Designing a minibinder against RO2_1

The target was the de novo designed protein RO2_1, with this sequence: MGSSHHHHHHSSGLVPRGSHMRLVVLIVSNDKKLIEEARKMAEKANLELITVPGSPEEAIRLAQEIAEKAPGPVKVLVLITGSADPDEKTKAKKAAEEARKWNVRVRTVTSPDEAKRWIKEFSEE

The starting design was this 80-residue minibinder: MSEEDEEIEVSIYLVFRNKDGEVVLEYSRRGKMTYSELREFLREILRIAKSRDYEYPYIAFSEDEDEEEALEYYEEILEE

Folding the sequences together gives this model.
């Protein structure tokens, strides 16, 4: 009885010194300059970058899927540029609320400098 | 100590396109990770891209031969 209890605690090779947080950024944009600047910041910060065109809702769902299925601890930041469509904004807000349970954070950005600031802040948390 | 704890230096760049040749997802990662982390993440992102009907093996190759070699490596990982 006691030795299996002690063994279970000392199988802590699984608990580890390597419990570092995996950081993933998704960018929803067609702005090539913003994407390139964000890519440079992400590479400097040693984080994963995914870029997708088009739908913020789909990107947030992808972020949730990545976080939900990740084998270890992960945070995901979704950066969205330019959407004027009210229906798309409403769908994205609902998706973002659901994704919050999965350590997914969503921000709207209007410039490359703003995207870089969010990525830097995200990497330092 | 297992091989899964060993870190390797990676430079990963994947471009996924739809049937019209438009880029629908780009993935990039540079730095160190363990073999286990690399394998699991590549399985995850490639499976997600495939389920969304992206054309992974037909992503247009640039003139950069390193990109083509990286794609071959990642296809080998998927076959495991």
């Amino acid at each position: 009885m006691g030795s299996s209890h002690h063994h279970h605690h000392h199988s802590s090779g699984l608990v580890p010194r390597g419990s570092h947080m995996r950081l993933v950024v998704l960018i929803v944009s067609n702005d090539k300059k913003l994407i390139e600047e964000a890519r440079k910041m992400a590479e400097k910060a040693n984080l994963e970058l995914i870029t997708v065109p088009g739908s913020p809702e789909e990107a947030i769902r992808l972020a949730q899927e990545i976080a939900e299925k990740a084998p270890g601890p992960v945070k995901v930041l979704v950066l969205i540029t330019g959407s004027a469509d009210p229906d798309e904004k409403t769908k994205a807000k609902k998706a973002a609320e659901e994704a919050r349970k999965w350590n997914v954070r969503v921000r709207t950005v209007t410039s490359p400098d703003e995207a870089k600031r969010w990525i830097k802040e995200f990497s330092e948390e | 100590m297992s091989e899964e704890d060993e870190e390797i230096e990676v430079s990963i760049y994947l471009v996924f396109r739809n049937k019209d040749g438009e880029v629908v997802l780009e993935y990039s990662r540079r730095g160190k990770m363990t073999y286990s982390e690399l394998r699991e993440f590549l399985r995850e992102i490639l499976r997600i891209a495939k389920s969304r009907d992206y054309e992974y093996p037909y992503i247009a190759f640039s003139e950069d031969e390193d990109e083509e070699e990286a794609l071959e490596y990642y296809e080998e990982i998927l076959e495991e």

All structures and binding effects described here come from computation, and none was observed in an experiment.

The first mutant, G31->K, had lower predicted affinity than the starting design, which remained the parent. The edit put a long, positive side chain in place of a glycine on the binder's second strand. Neither protein could be placed reliably on the target, so no contact accounted for the difference.

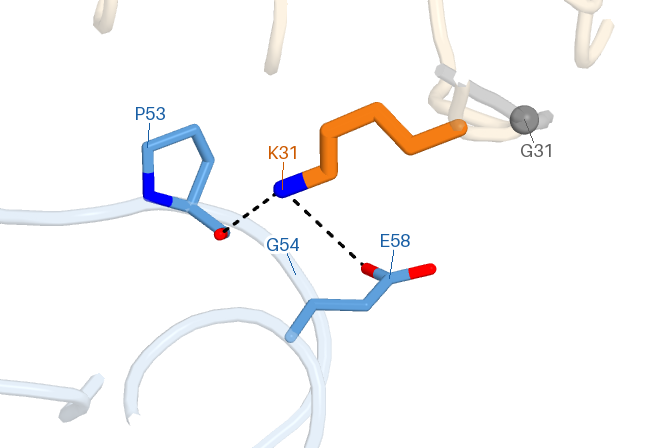
G31->K near target P53, G54 and E58, with the old binder laid onto the new pose, the old side chain in gray, the new one in orange and target residues in blue. Dashes in these pictures mark polar contacts in a single prediction; the text follows the consensus of the predictions, so the two can differ.

L25->Y/R47->E also lowered predicted affinity. It set a larger, aromatic residue on the second strand and reversed a charge on the first helix. The binding mode stayed uncertain, and the effects of the two edits could not be separated.

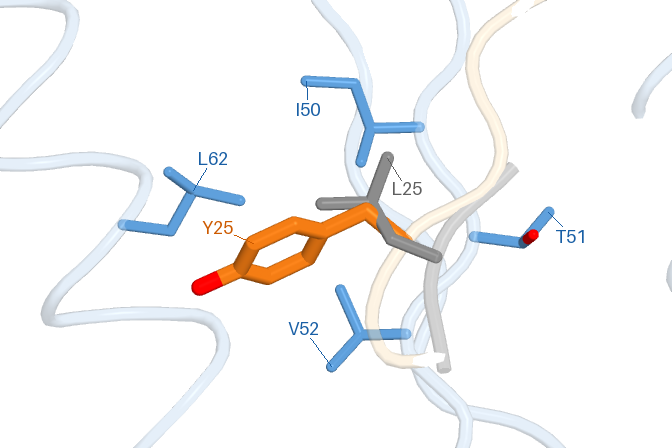
L25->Y with target I50, T51, V52 and L62.

With Y27->K, predicted affinity was again lower. A flexible, charged chain replaced an aromatic ring on the second strand, but there was no dependable model of the complex in which to trace the consequences.

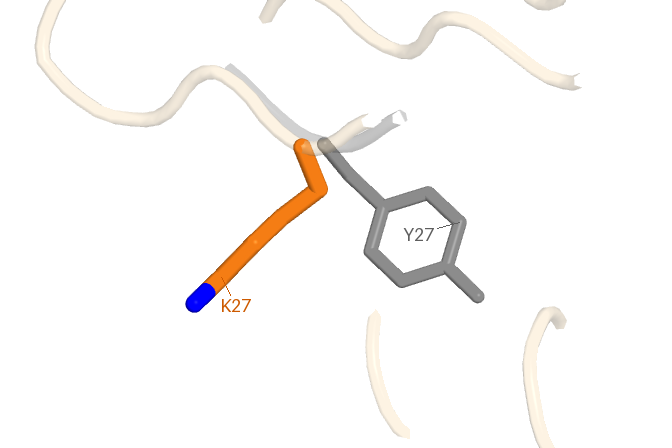
Y27->K, with the old binder laid onto the new pose and no target residue close enough to be drawn.

E26->R/R47->K left predicted affinity about the same, and the parent was kept. The strand edit turned a negative charge positive, while the helix edit preserved a positive one. With both designs lacking a settled position on the target, the tie said little about what either site needed.

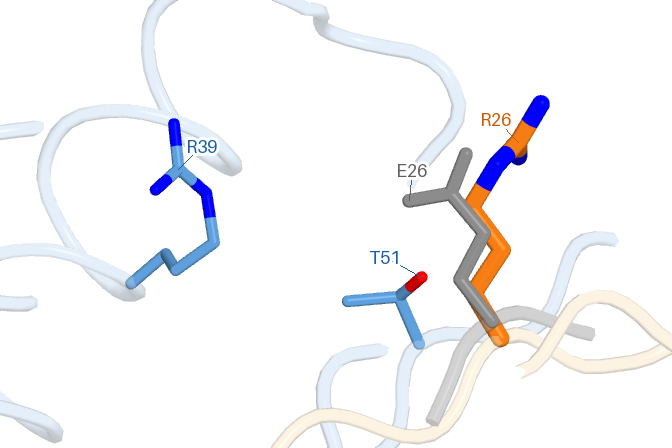
E26->R with target R39 and T51.

R30->E, the opposite kind of charge reversal on the same strand, gave lower predicted affinity. Its placement was as doubtful as the parent's, leaving the cause unknown.

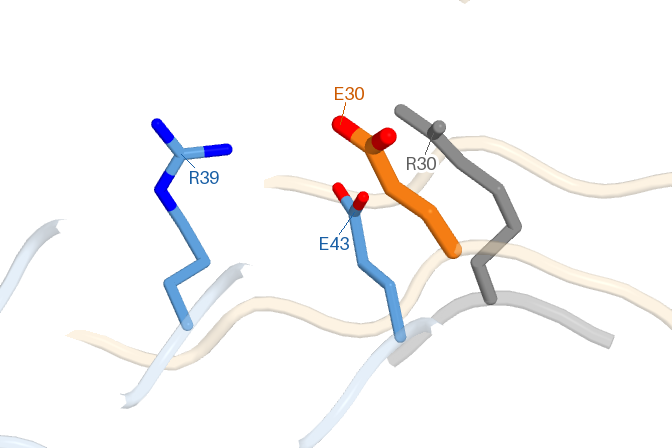
R30->E with target R39 and E43.

Predicted affinity fell with Y27->G/R30->F. The second strand lost its tyrosine ring and traded an arginine for a hydrophobic residue. Glycine generally makes strands less stable, which may have contributed, but no trustworthy contacts were available to check.

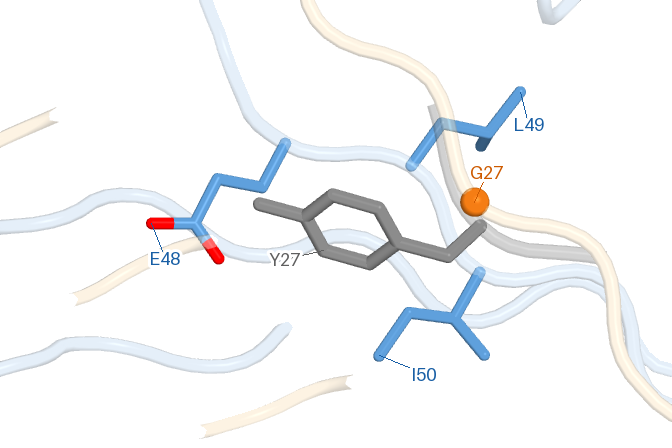
Y27->G with target E48, L49 and I50.

The mutant E26->D/E37->F/E44->R/I48->L had lower predicted affinity as well. It shortened an acidic side chain on the strand, removed two negative charges from the first helix and reshaped a hydrophobic residue there. The complex remained ill defined, and no single edit could be blamed.

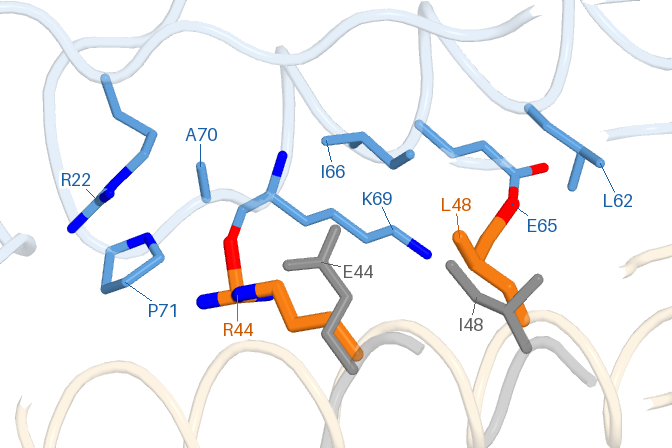
E44->R/I48->L with target R22, L62, E65, I66, K69, A70 and P71.

V24->A made little difference to predicted affinity. Trimming this second-strand side chain to a methyl group did not settle the binder onto the target, and the starting design stayed the parent.

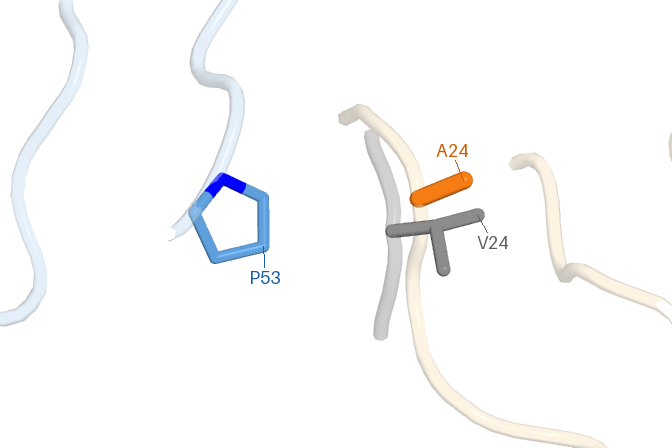
V24->A with target P53.

For F41->N, predicted affinity was far higher, and this mutant became the parent. Where the phenylalanine version had no reliable pose, the new one docked with N41, on the binder's first helix, resting against target E48. That glutamate lies on a target strand, with target R22 nearby. A small, polar amide probably suited these charged surroundings better than a bulky hydrophobic ring. One contact seems too little to explain so large a gain, so the edit may have worked mainly by letting the neighboring helix and strand surfaces fit against the target.

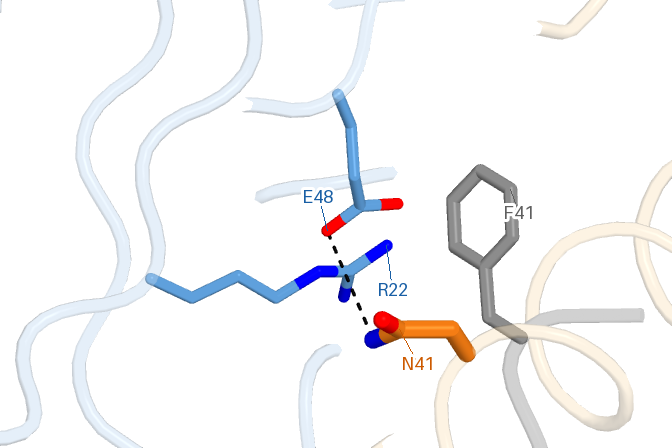
F41->N with target R22 and E48.

R52->Y sent predicted affinity far lower. In the parent, this arginine on the binder's first helix lay against target L62 and formed a salt bridge with target E65, both on a target helix. Arginine can do both jobs because it carries a charge at the end of a hydrocarbon stalk. The tyrosine only grazed target V52 and L62, and losing the salt bridge was a likely cause of the drop. Farther away, binder R29 and K32 lost their hydrogen bonds to target N46. New salt bridges, from binder R29 to target E48 and from binder E44 to target R22, evidently did not compensate.

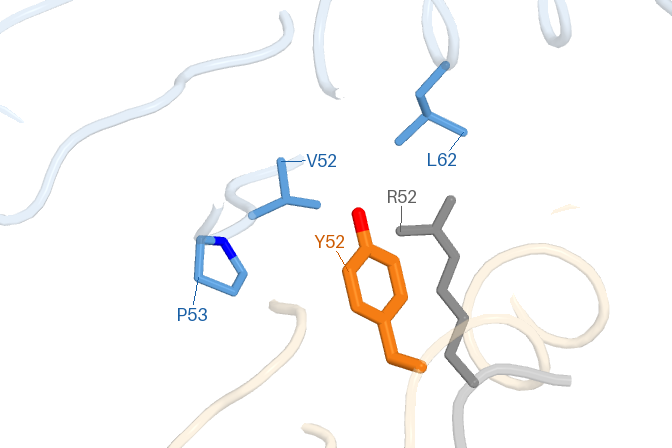
R52->Y near target V52, P53 and L62, with the old binder laid onto the new pose.

L25->M/E44->N raised predicted affinity, and both edits were carried forward. On the strand, M25 covered the same hydrophobic target residues, I50 and V52, as the leucine had. The helix changed more. Binder E44 had leaned on target R22 and P71, whereas N44 hydrogen-bonded to R22 and to the backbone of I66, and packed against R22 and A70. An amide can donate a hydrogen bond to a backbone carbonyl, which a charged glutamate cannot, so asparagine plausibly suited the end of this target helix. Binder N41 also came against target R22, binder I45 met target I66, and binder I48 shifted from target L62 to E65. The new hydrogen bonds pointed to N44, although neither edit was tested alone.

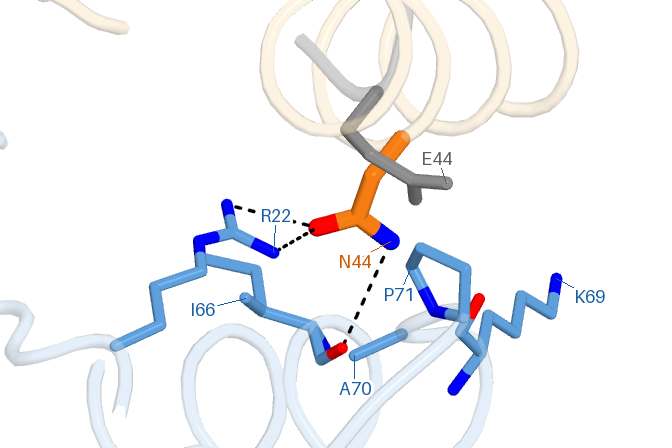
E44->N with target R22, I66, K69, A70 and P71.

Predicted affinity was far lower for E26->V/N41->Y/N44->E/I48->Y, and the binder no longer had a well-defined pose. In the parent, binder E26 formed a salt bridge with target R39 and a backbone-to-backbone hydrogen bond with target T51. Binder N41 and N44 hydrogen-bonded to target E48 and R22 respectively, and binder I48 packed against target E65 and I66. The mutant thus removed a charge pair and two amides while adding two large rings to the contacting face of the helix. An aromatic residue at position 41 recalled the starting design, but any of the four edits could have contributed.

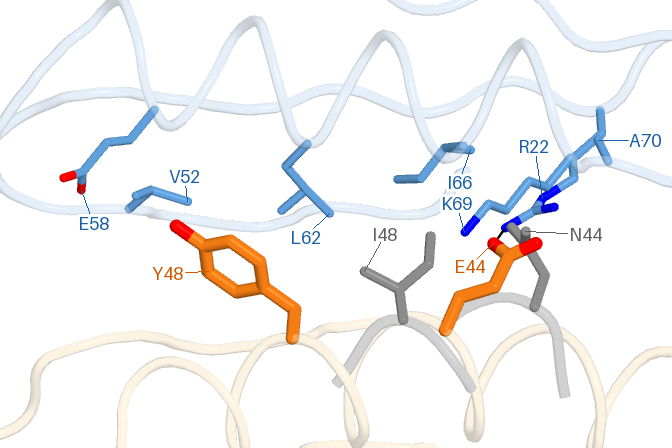
N44->E/I48->Y with target R22, V52, E58, L62, I66, K69 and A70.

V23->P/R30->H produced essentially unchanged predicted affinity and was not kept. Proline, in a binder loop, brushed target P53 as lightly as valine had. On the strand, histidine lay against target E43 just as arginine had, suggesting that this contact did not depend on a full positive charge. Binder M25 additionally reached target L62, with no evident net benefit.

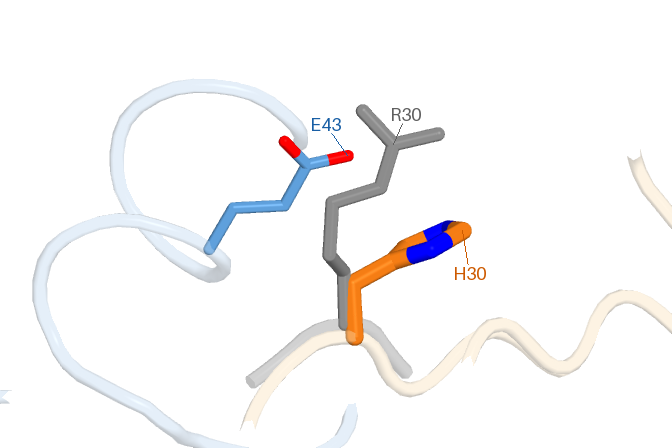
R30->H with target E43.

V23->P/R29->K/E40->D/I48->A gave higher predicted affinity and became the new parent. Binder P23 again only skimmed target P53, and D40 kept the contact that E40 had made with target P71. On the strand, R29 had hydrogen-bonded to target N46 and packed along N46, L47 and E48. K29 kept that hydrogen bond and the E48 contact, and also bonded to the backbone of N46.

On the helix, A48 only lightly touched target L62, E65 and I66, giving up the isoleucine's firmer packing on E65 and I66. Binder S51 gained a hydrogen bond to target E65 and binder N44 came against target P71, while binder N41 stopped packing on target E48 but still hydrogen-bonded to it. A smaller residue at position 48 may have let the two helices sit together more comfortably, though the gain belonged to the four edits as a set.

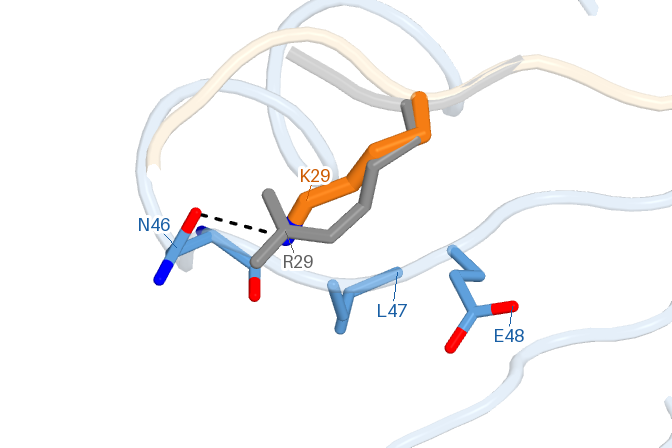
R29->K with target N46, L47 and E48.

With V24->L, predicted affinity was lower. Both side chains made only glancing contact with target V52 and P53, so the interface did not explain the loss. Valine generally favors strands more than leucine does, so the cost may have arisen within the binder.

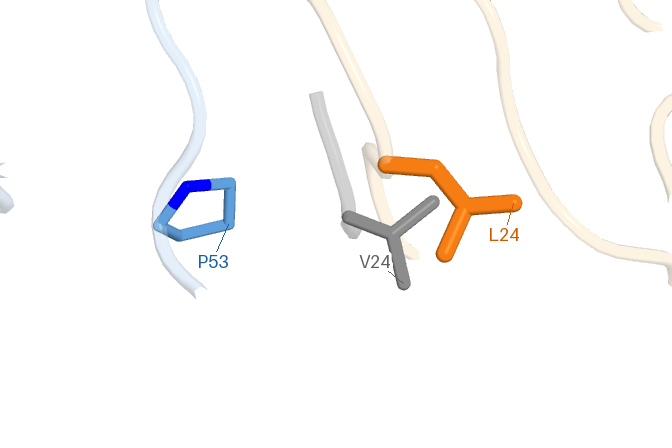
V24->L with target P53.

K29->R/D40->E/N44->E/A48->M resulted in far lower predicted affinity. Binder R29 kept the hydrogen bonds to target N46 and added a salt bridge with target E48 and packing on L47. Binder E40 still met target P71, and M48 packed against target L62 and I66. However, E44 retained only its P71 contact, losing the asparagine's hydrogen bonds to target R22 and to the backbones of I66 and K69, along with its packing on I66. Binder N41 also lost its packing on target R22, and binder I45 on target I66. The missing amide, perhaps together with crowding by methionine, was a plausible cause. Added contacts at some positions did not guarantee a better interface overall.

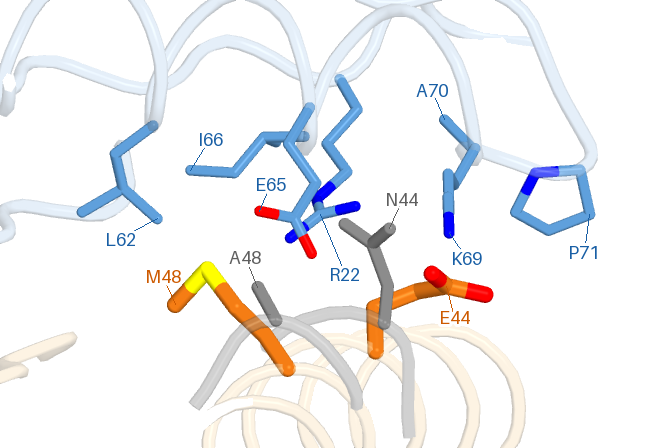
N44->E/A48->M with target R22, L62, E65, I66, K69, A70 and P71.

For V24->L/M25->F/N41->Q/R52->G, too, predicted affinity dropped steeply. Binder L24 remained peripheral, and F25 covered target I50, V52 and L62 as methionine had. Binder Q41 kept the hydrogen bond to target E48 but packed on target I66 instead of R22. The clearest loss came at binder position 52, where glycine made no lasting contact, giving up both the L62 packing and the E65 salt bridge. Binder S51 lost its hydrogen bond to target E65 as well. This agreed with the earlier replacement of R52, although V24->L had been unfavorable alone and glycine may also have weakened the helix.

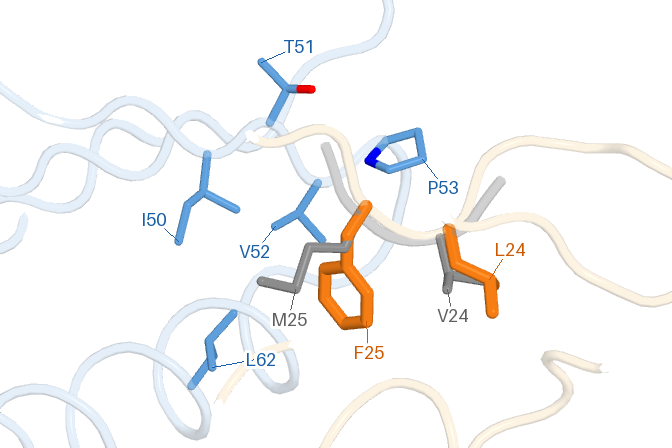
V24->L/M25->F with target I50, T51, V52, P53 and L62.

E26->R on its own made predicted affinity far lower. The parent's glutamate formed a salt bridge with target R39 while its backbone paired with target T51, and the mutant could no longer be positioned with confidence. Setting one arginine against another probably turned attraction into repulsion beside the paired strands. The same edit had appeared harmless in E26->R/R47->K, presumably because the parent at that stage had no established interface to lose.

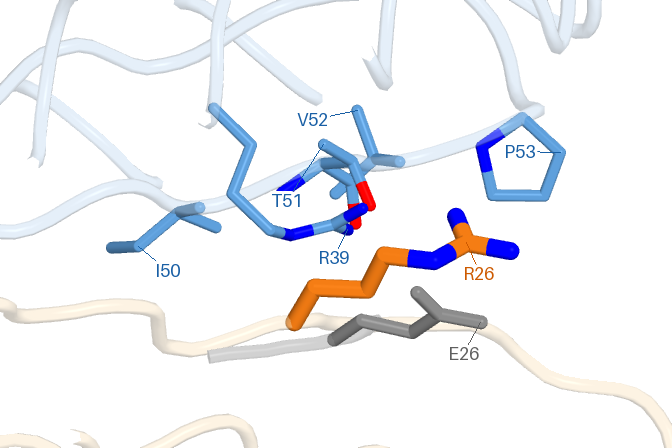
E26->R near target R39, I50, T51, V52 and P53, with the mutant laid onto the parent's pose.

The best design overall carried V23->P/L25->M/R29->K/E40->D/F41->N/E44->N/I48->A. Its modelled interface was confident, and its predicted affinity was far higher than that of the starting design. Its sequence was: MSEEDEEIEVSIYLVFRNKDGEPVMEYSKRGKMTYSELRDNLRNILRAAKSRDYEYPYIAFSEDEDEEEALEYYEEILEE

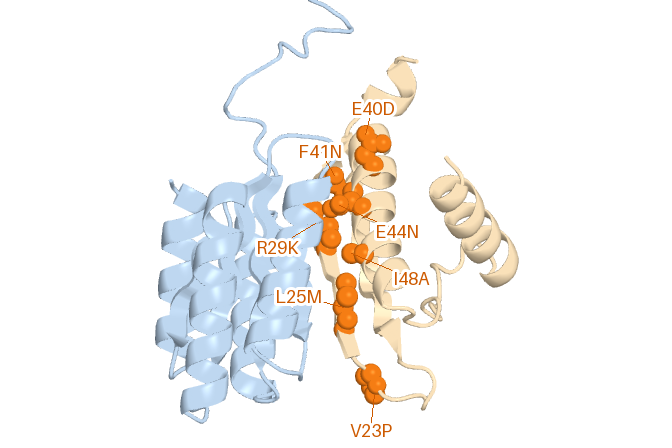
The whole final complex, with the target in pale blue, the binder in pale orange and the side chains that differ from the start as orange spheres.

The predictions favored a binder that laid one strand along the target's strand and one helix against the neighboring target helix. On the strand, binder E26 and S28 paired through their backbones with target T51 and L49. Position 26 called for an acidic side chain facing target R39, and position 25 for a hydrophobic one over target I50, V52 and L62. Binder Y27 packed on target E48 and I50 and hydrogen-bonded to E48, while binder K29 and the backbone of K32 bonded to target N46.

On the helix, the predictions favored a small amide at position 41, by target R22 and E48, and arginine at position 52, spanning target L62 and E65. Less directly, since these edits came in combinations, they favored asparagine at position 44, bonding to target R22 and the backbones of I66 and K69, and a small residue at position 48. Binder I45 against target I66, S51 bonded to E65, D40 against P71 and E37 bonded to H20 supported this face. The changes to avoid were a positive charge at position 26, an aromatic ring at 41, loss of the arginine at 52 and leucine at 24, and, more tentatively, a return to glutamate at 44 or added bulk at 48.